# Shaping a nanobody against the ParE helices

The starting design is a nanobody that lies across a largely helical face of ParE, a plasmid stabilization system protein from an unclassified Imperialibacter. All structures and binding effects described here come from computer prediction, not laboratory experiment.

Target sequence: MTFEVVIKPDAERDISESAIWYEKKVTGLGRDFLDALETMFLRLETRPLIYQPRYKLVRMAKLKRFPFCVHFTIEKEKIIVHAVLHTKKSPRIWLKRQK

Starting nanobody: QVQLQESGGGLVQPGGSLRLSCAASGSSFRPLLQGWYRQPPGKQREWVATIIGTSFPLYADSVKGRFAISRDNAKNTVYLQMNDLKPEDTAVYYCNAIPGGKESWGQGTQVTVSS

A model of the two together, with the target as the first chain:
Amino acid sequence: MTFEVVIKPDAERDISESAIWYEKKVTGLGRDFLDALETMFLRLETRPLIYQPRYKLVRMAKLKRFPFCVHFTIEKEKIIVHAVLHTKKSPRIWLKRQK
Amino acid sequence: QVQLQESGGGLVQPGGSLRLSCAASGSSFRPLLQGWYRQPPGKQREWVATIIGTSFPLYADSVKGRFAISRDNAKNTVYLQMNDLKPEDTAVYYCNAIPGGKESWGQGTQVTVSS
């Protein structure tokens, strides 16, 4: 089964801000961050269930090489990405975004 | 699977401008990340620009201030406006989309900057 990854607007902003921040620190590092996300999204498209739910239906997948987690839910055949946050940030941040 | 088609390449004099287009089809979802890469003659493919969603662009240092990436969600098309073109910008330009798989590349469009 192959899932469709759907990125919510708040998660788009999370990704943009982090990629821009990394790119300003070191040329090319923002690009590396986006590559790590691409790899994670490909994995989620095929094997999202290996990431256990943490709060209710929300699952977390940590990126390699970067201290960021993808926060997502599975809805039918879709992977809904709600947030992409630094590993030290509380997952409750995206819960507030839902309302 | 996302299908991508680049267009808008051509021959232009140094200092000139071109606008490349990357039309996407074959998917019911909108890619988050779309980008442009180029392969100069005899060299490896290199990154040029990426847009996140519709409003968050990133650029390689070599093109900052000269190139602008944008996206029209209604047409599912990404544009690369290339200004102040230089001979070193000569390359085949490719677009890609993420999500959409690592093999989601177009066929490329040739840009030649020559006197």
């Amino acid at each position: 089964m192959t899932f469709e990854v759907v990125i919510k607007p708040d998660a788009e902003r999370d990704i943009s801000e982090s990629a821009i921040w990394y790119e300003k620190k070191v040329t090319g590092l923002g690009r590396d961050f986006l590559d790590a996300l691409e790899t994670m999204f490909l994995r989620l498209e095929t094997r999202p269930l290996i990431y256990q739910p943490r709060y209710k239906l929300v699952r977390m997948a940590k990126l390699k090489r970067f201290p960021f987690c993808v926060h997502f839910t599975i809805e039918k055949e879709k992977i809904i990405v709600h947030a992409v946050l630094h590993t030290k940030k509380s997952p409750r941040i995206w819960l507030k975004r839902q309302k | 699977q996302v299908q991508l088609q680049e267009s808008g390449g051509g021959l232009v004099q140094p200092g000139g401008s071109l606008r490349l287009s990357c039309a996407a089809s074959g998917s019911s979802f909108r890619p988050l990340l779309q980008g442009w890469y180029r392969q100069p003659p005899g060299k490896q493919r290199e990154w040029v620009a990426t847009i996140i969603g519709t409003s968050f662009p990133l650029y390689a240092d070599s093109v900052k201030g000269r190139f602008a990436i944008s996206r029209d969600n209604a047409k599912n098309t990404v544009y690369l406006q290339m200004n102040d073109l230089k001979p070193e910008d000569t390359a085949v330009y490719y677009c890609n989309a993420i999500p959409g798989g690592k093999e989601s590349w177009g066929q490329g469009t040739q840009v030649t900057v020559s006197s």

Numbering runs sequentially along each chain, without an antibody scheme. In the binder's CDR1, Arg30 forms a salt bridge with target Glu12, Leu32 rests against target Ile7, Glu12, Ile15 and Phe41, and Leu33 meets target Leu34. In CDR2, Ile52, Phe56 and Leu58 line the target helix from Ser16 to Glu23. In CDR3, Ile98 and Pro99 touch target Glu38 and Val5, respectively, while framework Tyr37 hydrogen-bonds to target Arg31.

Each trial makes substitutions in the current lead, initially this design, and is judged against it.

## Trial 1

Are L33W, L58M and E103K together expected to increase affinity?

Prediction: Yes, an increase is expected, and this becomes the current lead.

In CDR1, Leu33 reached only target Leu34. The larger Trp33 also covers target Leu37, Glu38 and Phe41, and hydrogen-bonds to Glu38. In CDR3, Lys103 replaces an unengaged acid and forms a salt bridge with that same glutamate. CDR2 position 58 moves from target Glu23 to Ala19 and Ile20 as the pose shifts. Greater burial and complementary charge plausibly help, though their shares cannot be separated.

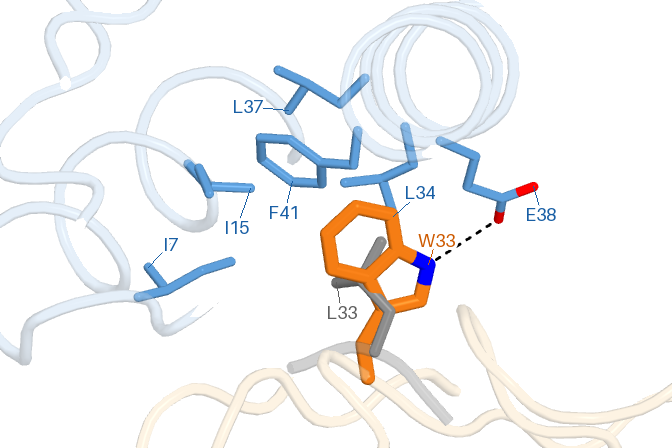
L33W beside target Leu34, Leu37, Glu38 and Phe41, with the old side chain gray, the new one orange and target residues blue. Here and below, any dashes link polar atoms that lie close in one sampled model; only those that persist from model to model count as bonds in the text.

## Trial 2

Do L32H, G53R and K103S make a better or a worse binder?

Prediction: A worse binder, so the current lead stays.

Leu32 touched target Ile7 and Phe41. His32 leaves Ile7 and hydrogen-bonds to target Glu38 and Glu45. In CDR2, Arg53 bonds to the backbone of target Val5, where glycine had no steady partner. Ser103, however, loses the salt bridge to target Glu38, and the pose shifts. The new hydrogen bonds apparently fail to repay those disruptions.

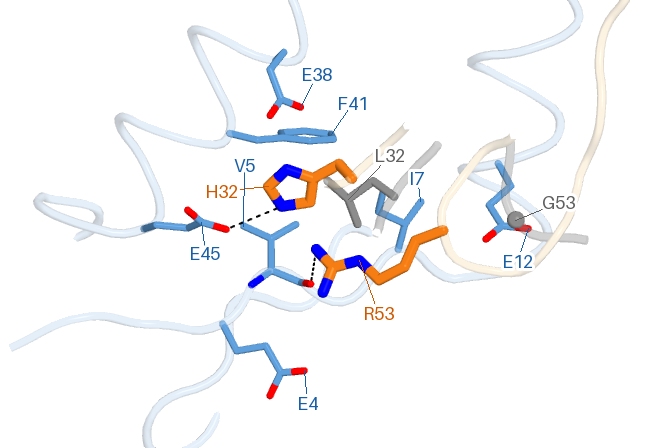
L32H and G53R with target Val5, Ile7, Glu38, Phe41 and Glu45.

## Trial 3

Is the combination T50V, G53D and F56L affinity-enhancing, affinity-reducing or affinity-neutral?

Prediction: Affinity-reducing; it is set aside.

Before these CDR2 substitutions, Thr50 grazed target Leu34, Gly53 had no steady partner and Phe56 leaned on target Ser16. The variant cannot be placed reliably on the target, so its contacts offer no explanation.

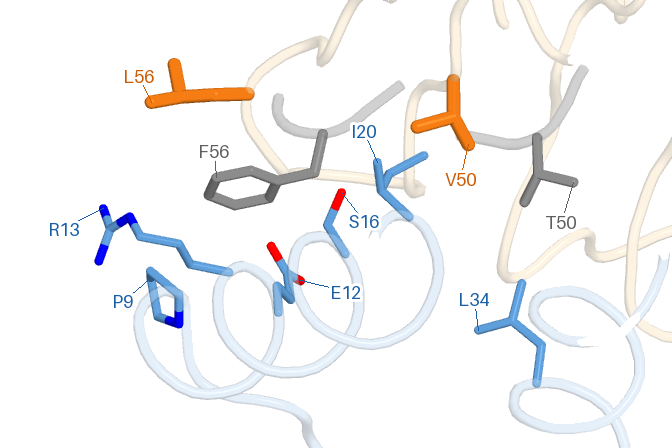
F56L and T50V with target Ser16, Ile20 and Leu34.

## Trial 4

Should I52L, G53S and G101A raise affinity?

Prediction: Yes, a rise is expected, and the current lead takes all three.

Leu52 keeps the contact Ile52 had with target Leu34 but trades target Ser16 for the more hydrophobic Ile20. Ser53 adds a hydrogen bond to target Glu12, and binder Phe56 moves toward target Ile20 and Glu23. CDR3 position 101 has no steady contact before or after. A better seating of CDR2 along the helix is a reasonable reading.

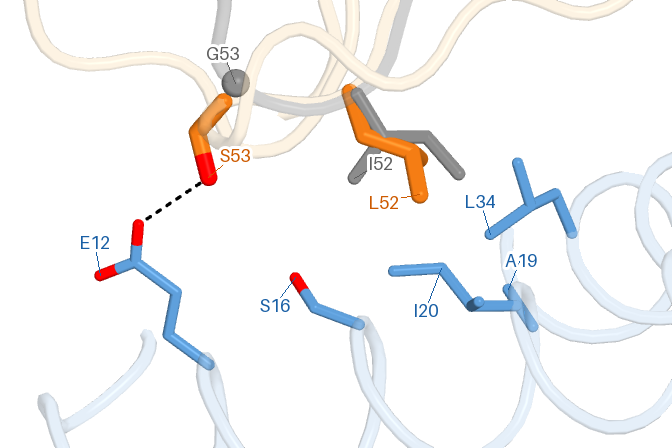
I52L and G53S with target Glu12, Ser16, Ile20 and Leu34, the old binder laid onto the new pose.

## Trial 5

Would S28I, R30S and P57T leave the binder better or worse?

Prediction: Neither; it stays comparable, and the current lead is retained.

CDR1 positions 28 and 30 and CDR2 position 57 lack steady contacts in both designs. Arg30 had already lost its starting salt bridge, which may be why it is dispensable. Elsewhere, binder Leu32 gains target Ile15 while Ser53 loses its bond to target Glu12.

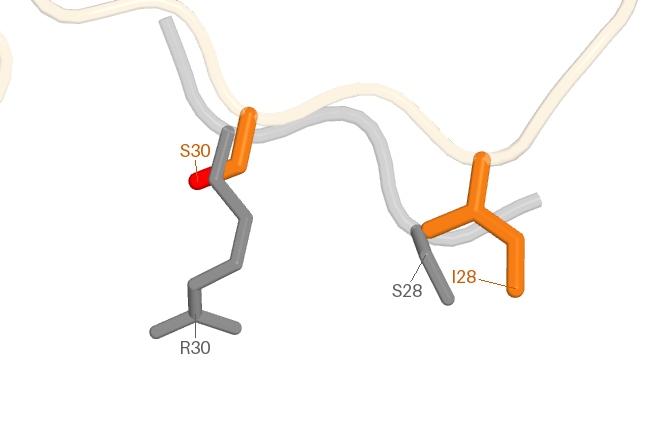
R30S and S28I, with no target residue near enough to draw.

## Trial 6

How would you categorise the effect of T54L, S55G and F56G on affinity?

Prediction: Affinity-neutral, so none is adopted here.

In CDR2, Thr54 only brushed target Ser16 and Ile20, whereas Leu54 lies against target Glu12 and Arg13, whose side chains offer nonpolar stems. Removing the Phe56 ring gives up packing with target Ile20, Glu23 and Lys24, and both new glycines merely skim Ile20. Gains and losses may cancel.

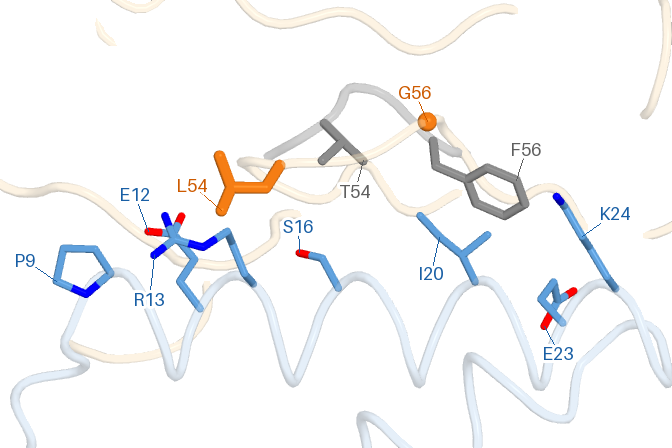
T54L and F56G with target Glu12, Arg13, Ile20, Glu23 and Lys24.

## Trial 7

Is higher affinity expected from T54L, F56G and P57T?

Prediction: Yes, and this variant becomes the current lead.

Leu54 now spans target Glu12, Arg13 and Ser16, while Gly56 again gives up the ring's contacts. Thr57 lightly touches target Ile20, which proline did not, and framework Asp61 gains a hydrogen bond to target Thr27. This variant differs from Trial 6 only in keeping Ser55 and replacing Pro57. Releasing proline's backbone constraint may help this remodelled loop settle, although P57T brought no gain in the Trial 5 combination.

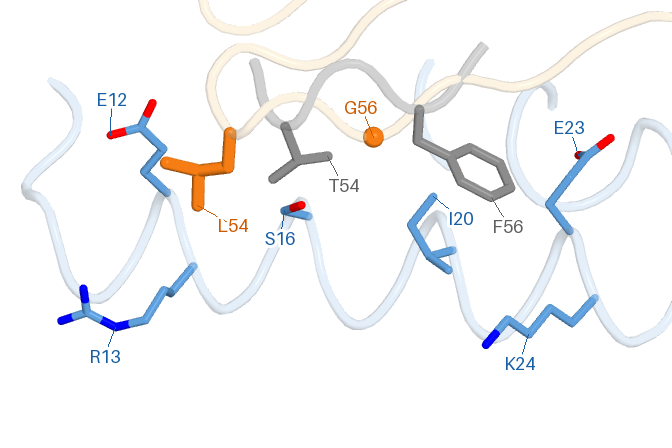
T54L and F56G with target Glu12, Arg13, Ser16 and Ile20.

## Trial 8

Do S53G, T57E and Y59R turn this into a better or a worse binder?

Prediction: A worse binder; the current lead stands.

Gly53 loses serine's hydrogen bond to target Glu12. Glu57 and Arg59 find no steady partners, whereas Thr57 grazed target Ile20 and Tyr59 grazed target Glu23 and Thr27. Binder Leu54 also loses its hold on the helix. Lys103 regains its salt bridge to target Glu38, but that seems insufficient to offset a loosened CDR2.

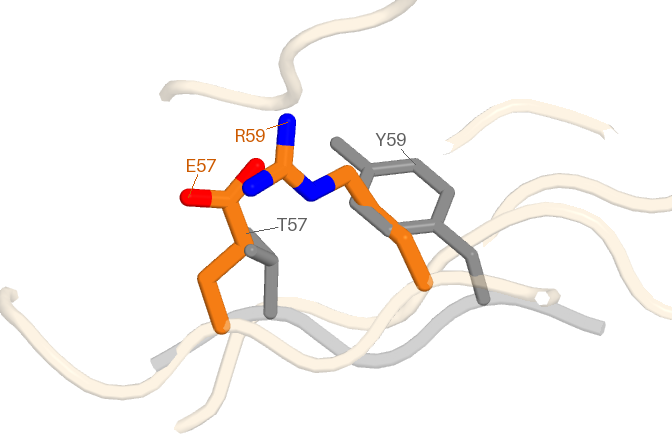
Y59R and T57E, with no target residue within drawing range.

## Trial 9

Do L32F, I98P and K103G enhance affinity, reduce it or leave it unchanged?

Prediction: They reduce it and are not kept.

Phe32 touches the same target residues as leucine (Ile7, Glu12 and Phe41), and Pro98 meets target Glu38 as isoleucine did. Gly103 loses the contact lysine was making with target Leu42, while binder Ser53 and Leu54 let go of target Glu12. These losses, or an altered CDR3 backbone, could be responsible.

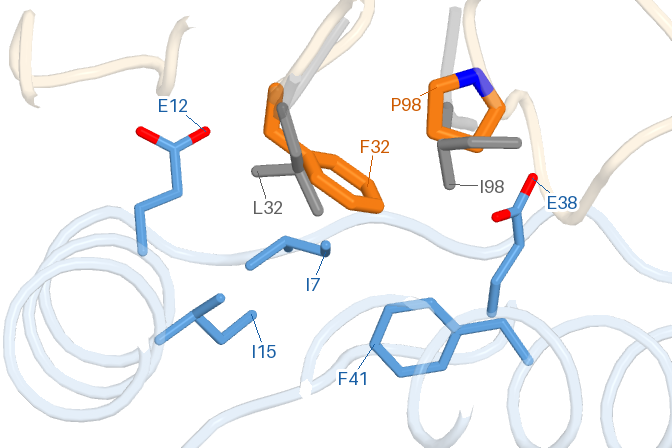
L32F and I98P with target Ile7, Glu12, Glu38 and Phe41.

## Trial 10

Is F29S expected to increase affinity?

Prediction: No; a decrease is expected, so Phe29 stays.

Neither side chain at this CDR1 position steadily touches the target, and binder Trp33 even gains target Ile15. The contacts do not explain the decline. The aromatic ring may support the loop from within the nanobody.

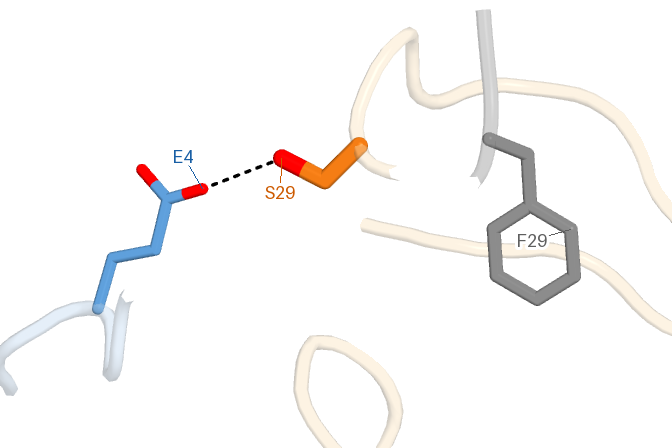
F29S near target Glu4, the old binder laid onto the new pose.

## Trial 11

Is the binder better or worse with L32Y, L54A and G56Y?

Prediction: Worse, and the current lead is unchanged.

Tyr32 hydrogen-bonds to the backbone of target Ile7 but gives up leucine's contact with target Phe41. Ala54 appears too short to reach target Glu12, Arg13 and Ser16 as leucine did. Tyr56 presses against target Ile20, which glycine only skimmed, while binder Met58 loses that residue. Lost hydrophobic packing may outweigh the additions.

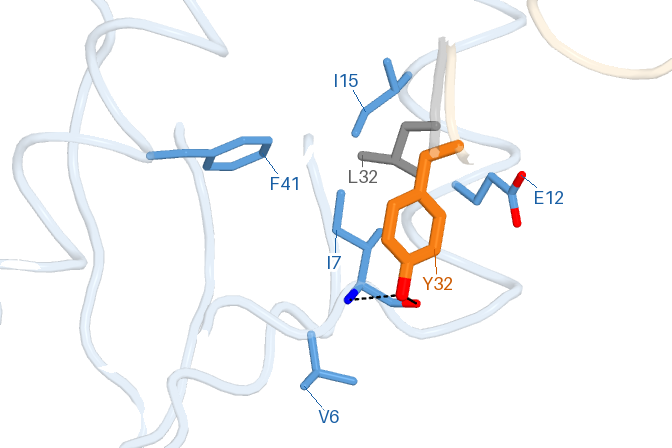
L32Y with target Ile7, Glu12, Ile15 and Phe41.

## Trial 12

Where does G56S fall: affinity-enhancing, affinity-reducing or affinity-neutral?

Prediction: Affinity-reducing, so Gly56 remains.

Serine makes fuller contact with target Ile20 than glycine did, but binder Ser53 loses its bond to target Glu12 and Leu54 leaves target Ser16. Although earlier leads accommodated phenylalanine here, the remodelled CDR2 may rely on glycine's small size or backbone freedom.

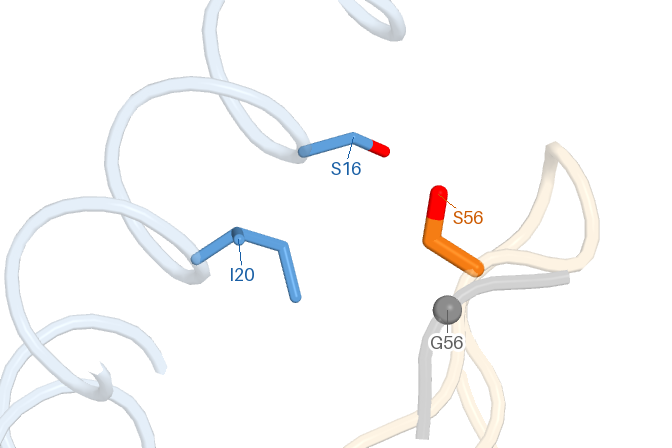
G56S with target Ser16 and Ile20.

## Trial 13

Are L32V, S53G and I98Q likely to strengthen binding?

Prediction: No; no change is expected, and the current lead stays.

Val32 keeps target Ile7 and Glu12 but exchanges Phe41 for Ile15. Gly53 loses the hydrogen bond to target Glu12, while Gln98 preserves isoleucine's packing with target Glu38 and adds a hydrogen bond to it. The exchanges seem to balance, suggesting that Ser53 is not indispensable.

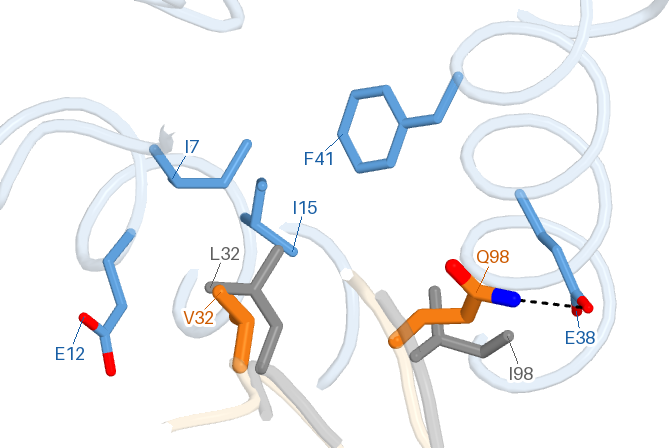
L32V and I98Q with target Ile7, Ile15, Glu38 and Phe41.

## Trial 14

Do S28I and S55G yield a better or a worse binder?

Prediction: A better binder, which becomes the current lead.

Neither position steadily contacts the target before or after, so the interface gives no direct explanation. Both substitutions appeared earlier in combinations predicted to be neutral. Any effect, perhaps on loop shape, may depend on the surrounding sequence.

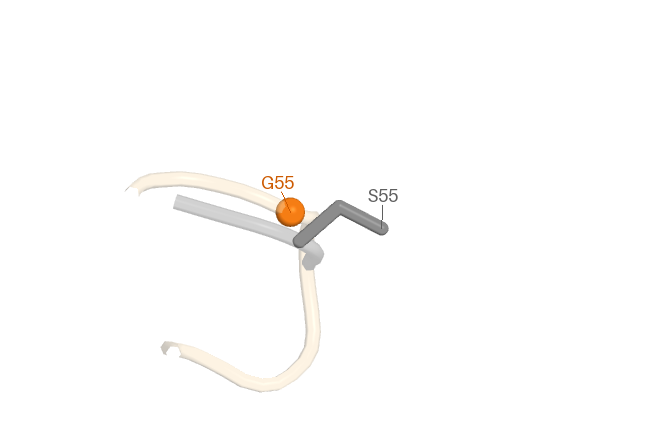
S55G, with no target residue close enough to show.

## Trial 15

Which category of affinity change fits P99I?

Prediction: Affinity-enhancing; Ile99 joins the current lead.

In the lead, CDR3 Pro99 no longer touches the target steadily, and neither does its replacement. However, binder Trp33 gains packing with target Leu37 and Glu38 and a hydrogen bond to Glu38, while Leu54 loses target Glu12. Replacing the rigid proline may let the tryptophan seat more fully.

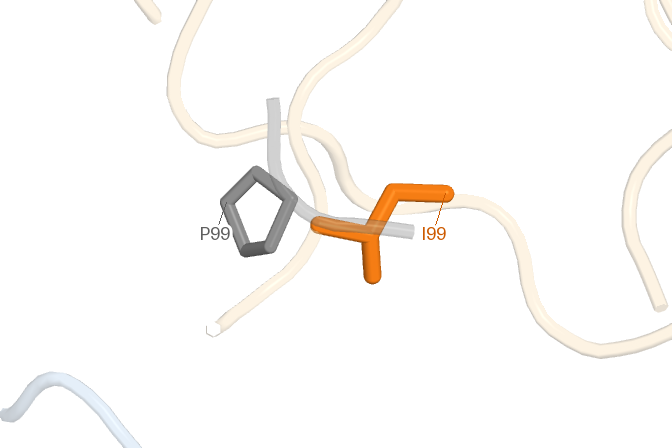
P99I, with no target residue near enough to appear.

## Trial 16

Should L32D, S53K and Y59A increase affinity?

Prediction: No; it should stay about the same, so they are not adopted.

Asp32 keeps target Ile7 and Glu12, loses Phe41 and places a negative charge near the acidic Glu12. Lys53 lies against that glutamate, which serine was only brushing, and its positive charge may offset the repulsion. Ala59 grazes target Glu23 and Thr27 much as tyrosine did.

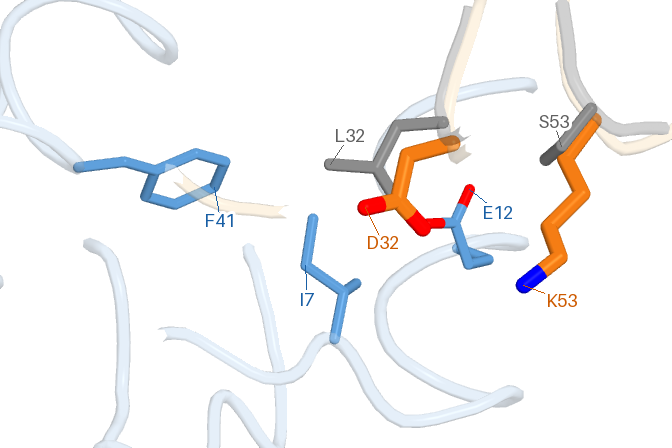
L32D and S53K with target Ile7, Glu12 and Phe41.

## What this target wants

The best design is the Trial 15 variant, predicted to bind far better than the start and with a confidently modelled interface. It carries S28I, L33W, I52L, G53S, T54L, S55G, F56G, P57T, L58M, P99I, G101A and E103K.

Final nanobody: QVQLQESGGGLVQPGGSLRLSCAASGSIFRPLWQGWYRQPPGKQREWVATILSLGGTMYADSVKGRFAISRDNAKNTVYLQMNDLKPEDTAVYYCNAIIGAKKSWGQGTQVTVSS

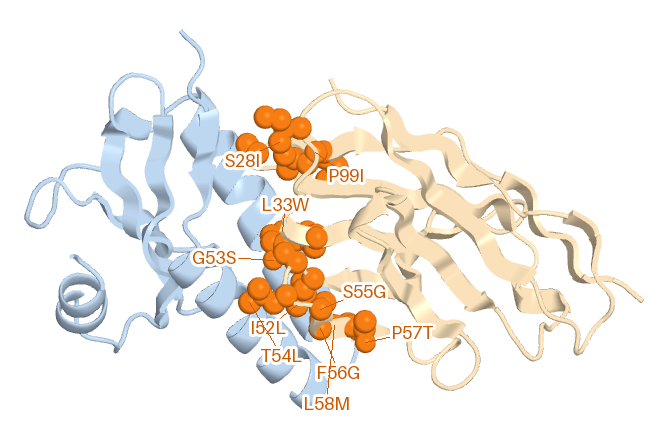
The final complex, with the target pale blue, the binder pale orange and side chains that differ from the start as orange spheres.

The predictions favor hydrophobic coverage of the target's helices. Binder Trp33 covers target Ile15, Leu34 and Leu37 and hydrogen-bonds to Glu38. Aliphatic Leu52, Leu54 and Met58 together span target Arg13, Ser16, Ile20, Glu23 and Leu34. Binder Leu32 meets target Ile7 and Phe41, though valine and aspartate are tolerated in some combinations.

Polar partners surround this core. Binder Lys102 and Lys103 pair with target Glu45 and Glu38, respectively, beside the packing from binder Ile98 and Ala101. Binder Tyr37 and Thr50 hydrogen-bond to target Arg31, and binder Asp61 and Lys64 to target Thr27.

The clearest preferences, from single substitutions, are for binder Phe29 and Gly56 over serine and Ile99 over proline, all probably acting through loop shape. With less certainty, since those substitutions came in groups, the predictions favor avoiding a small residue at binder position 54 or 103, unpartnered charges in CDR2, and new hydrogen bonds that cost hydrophobic packing.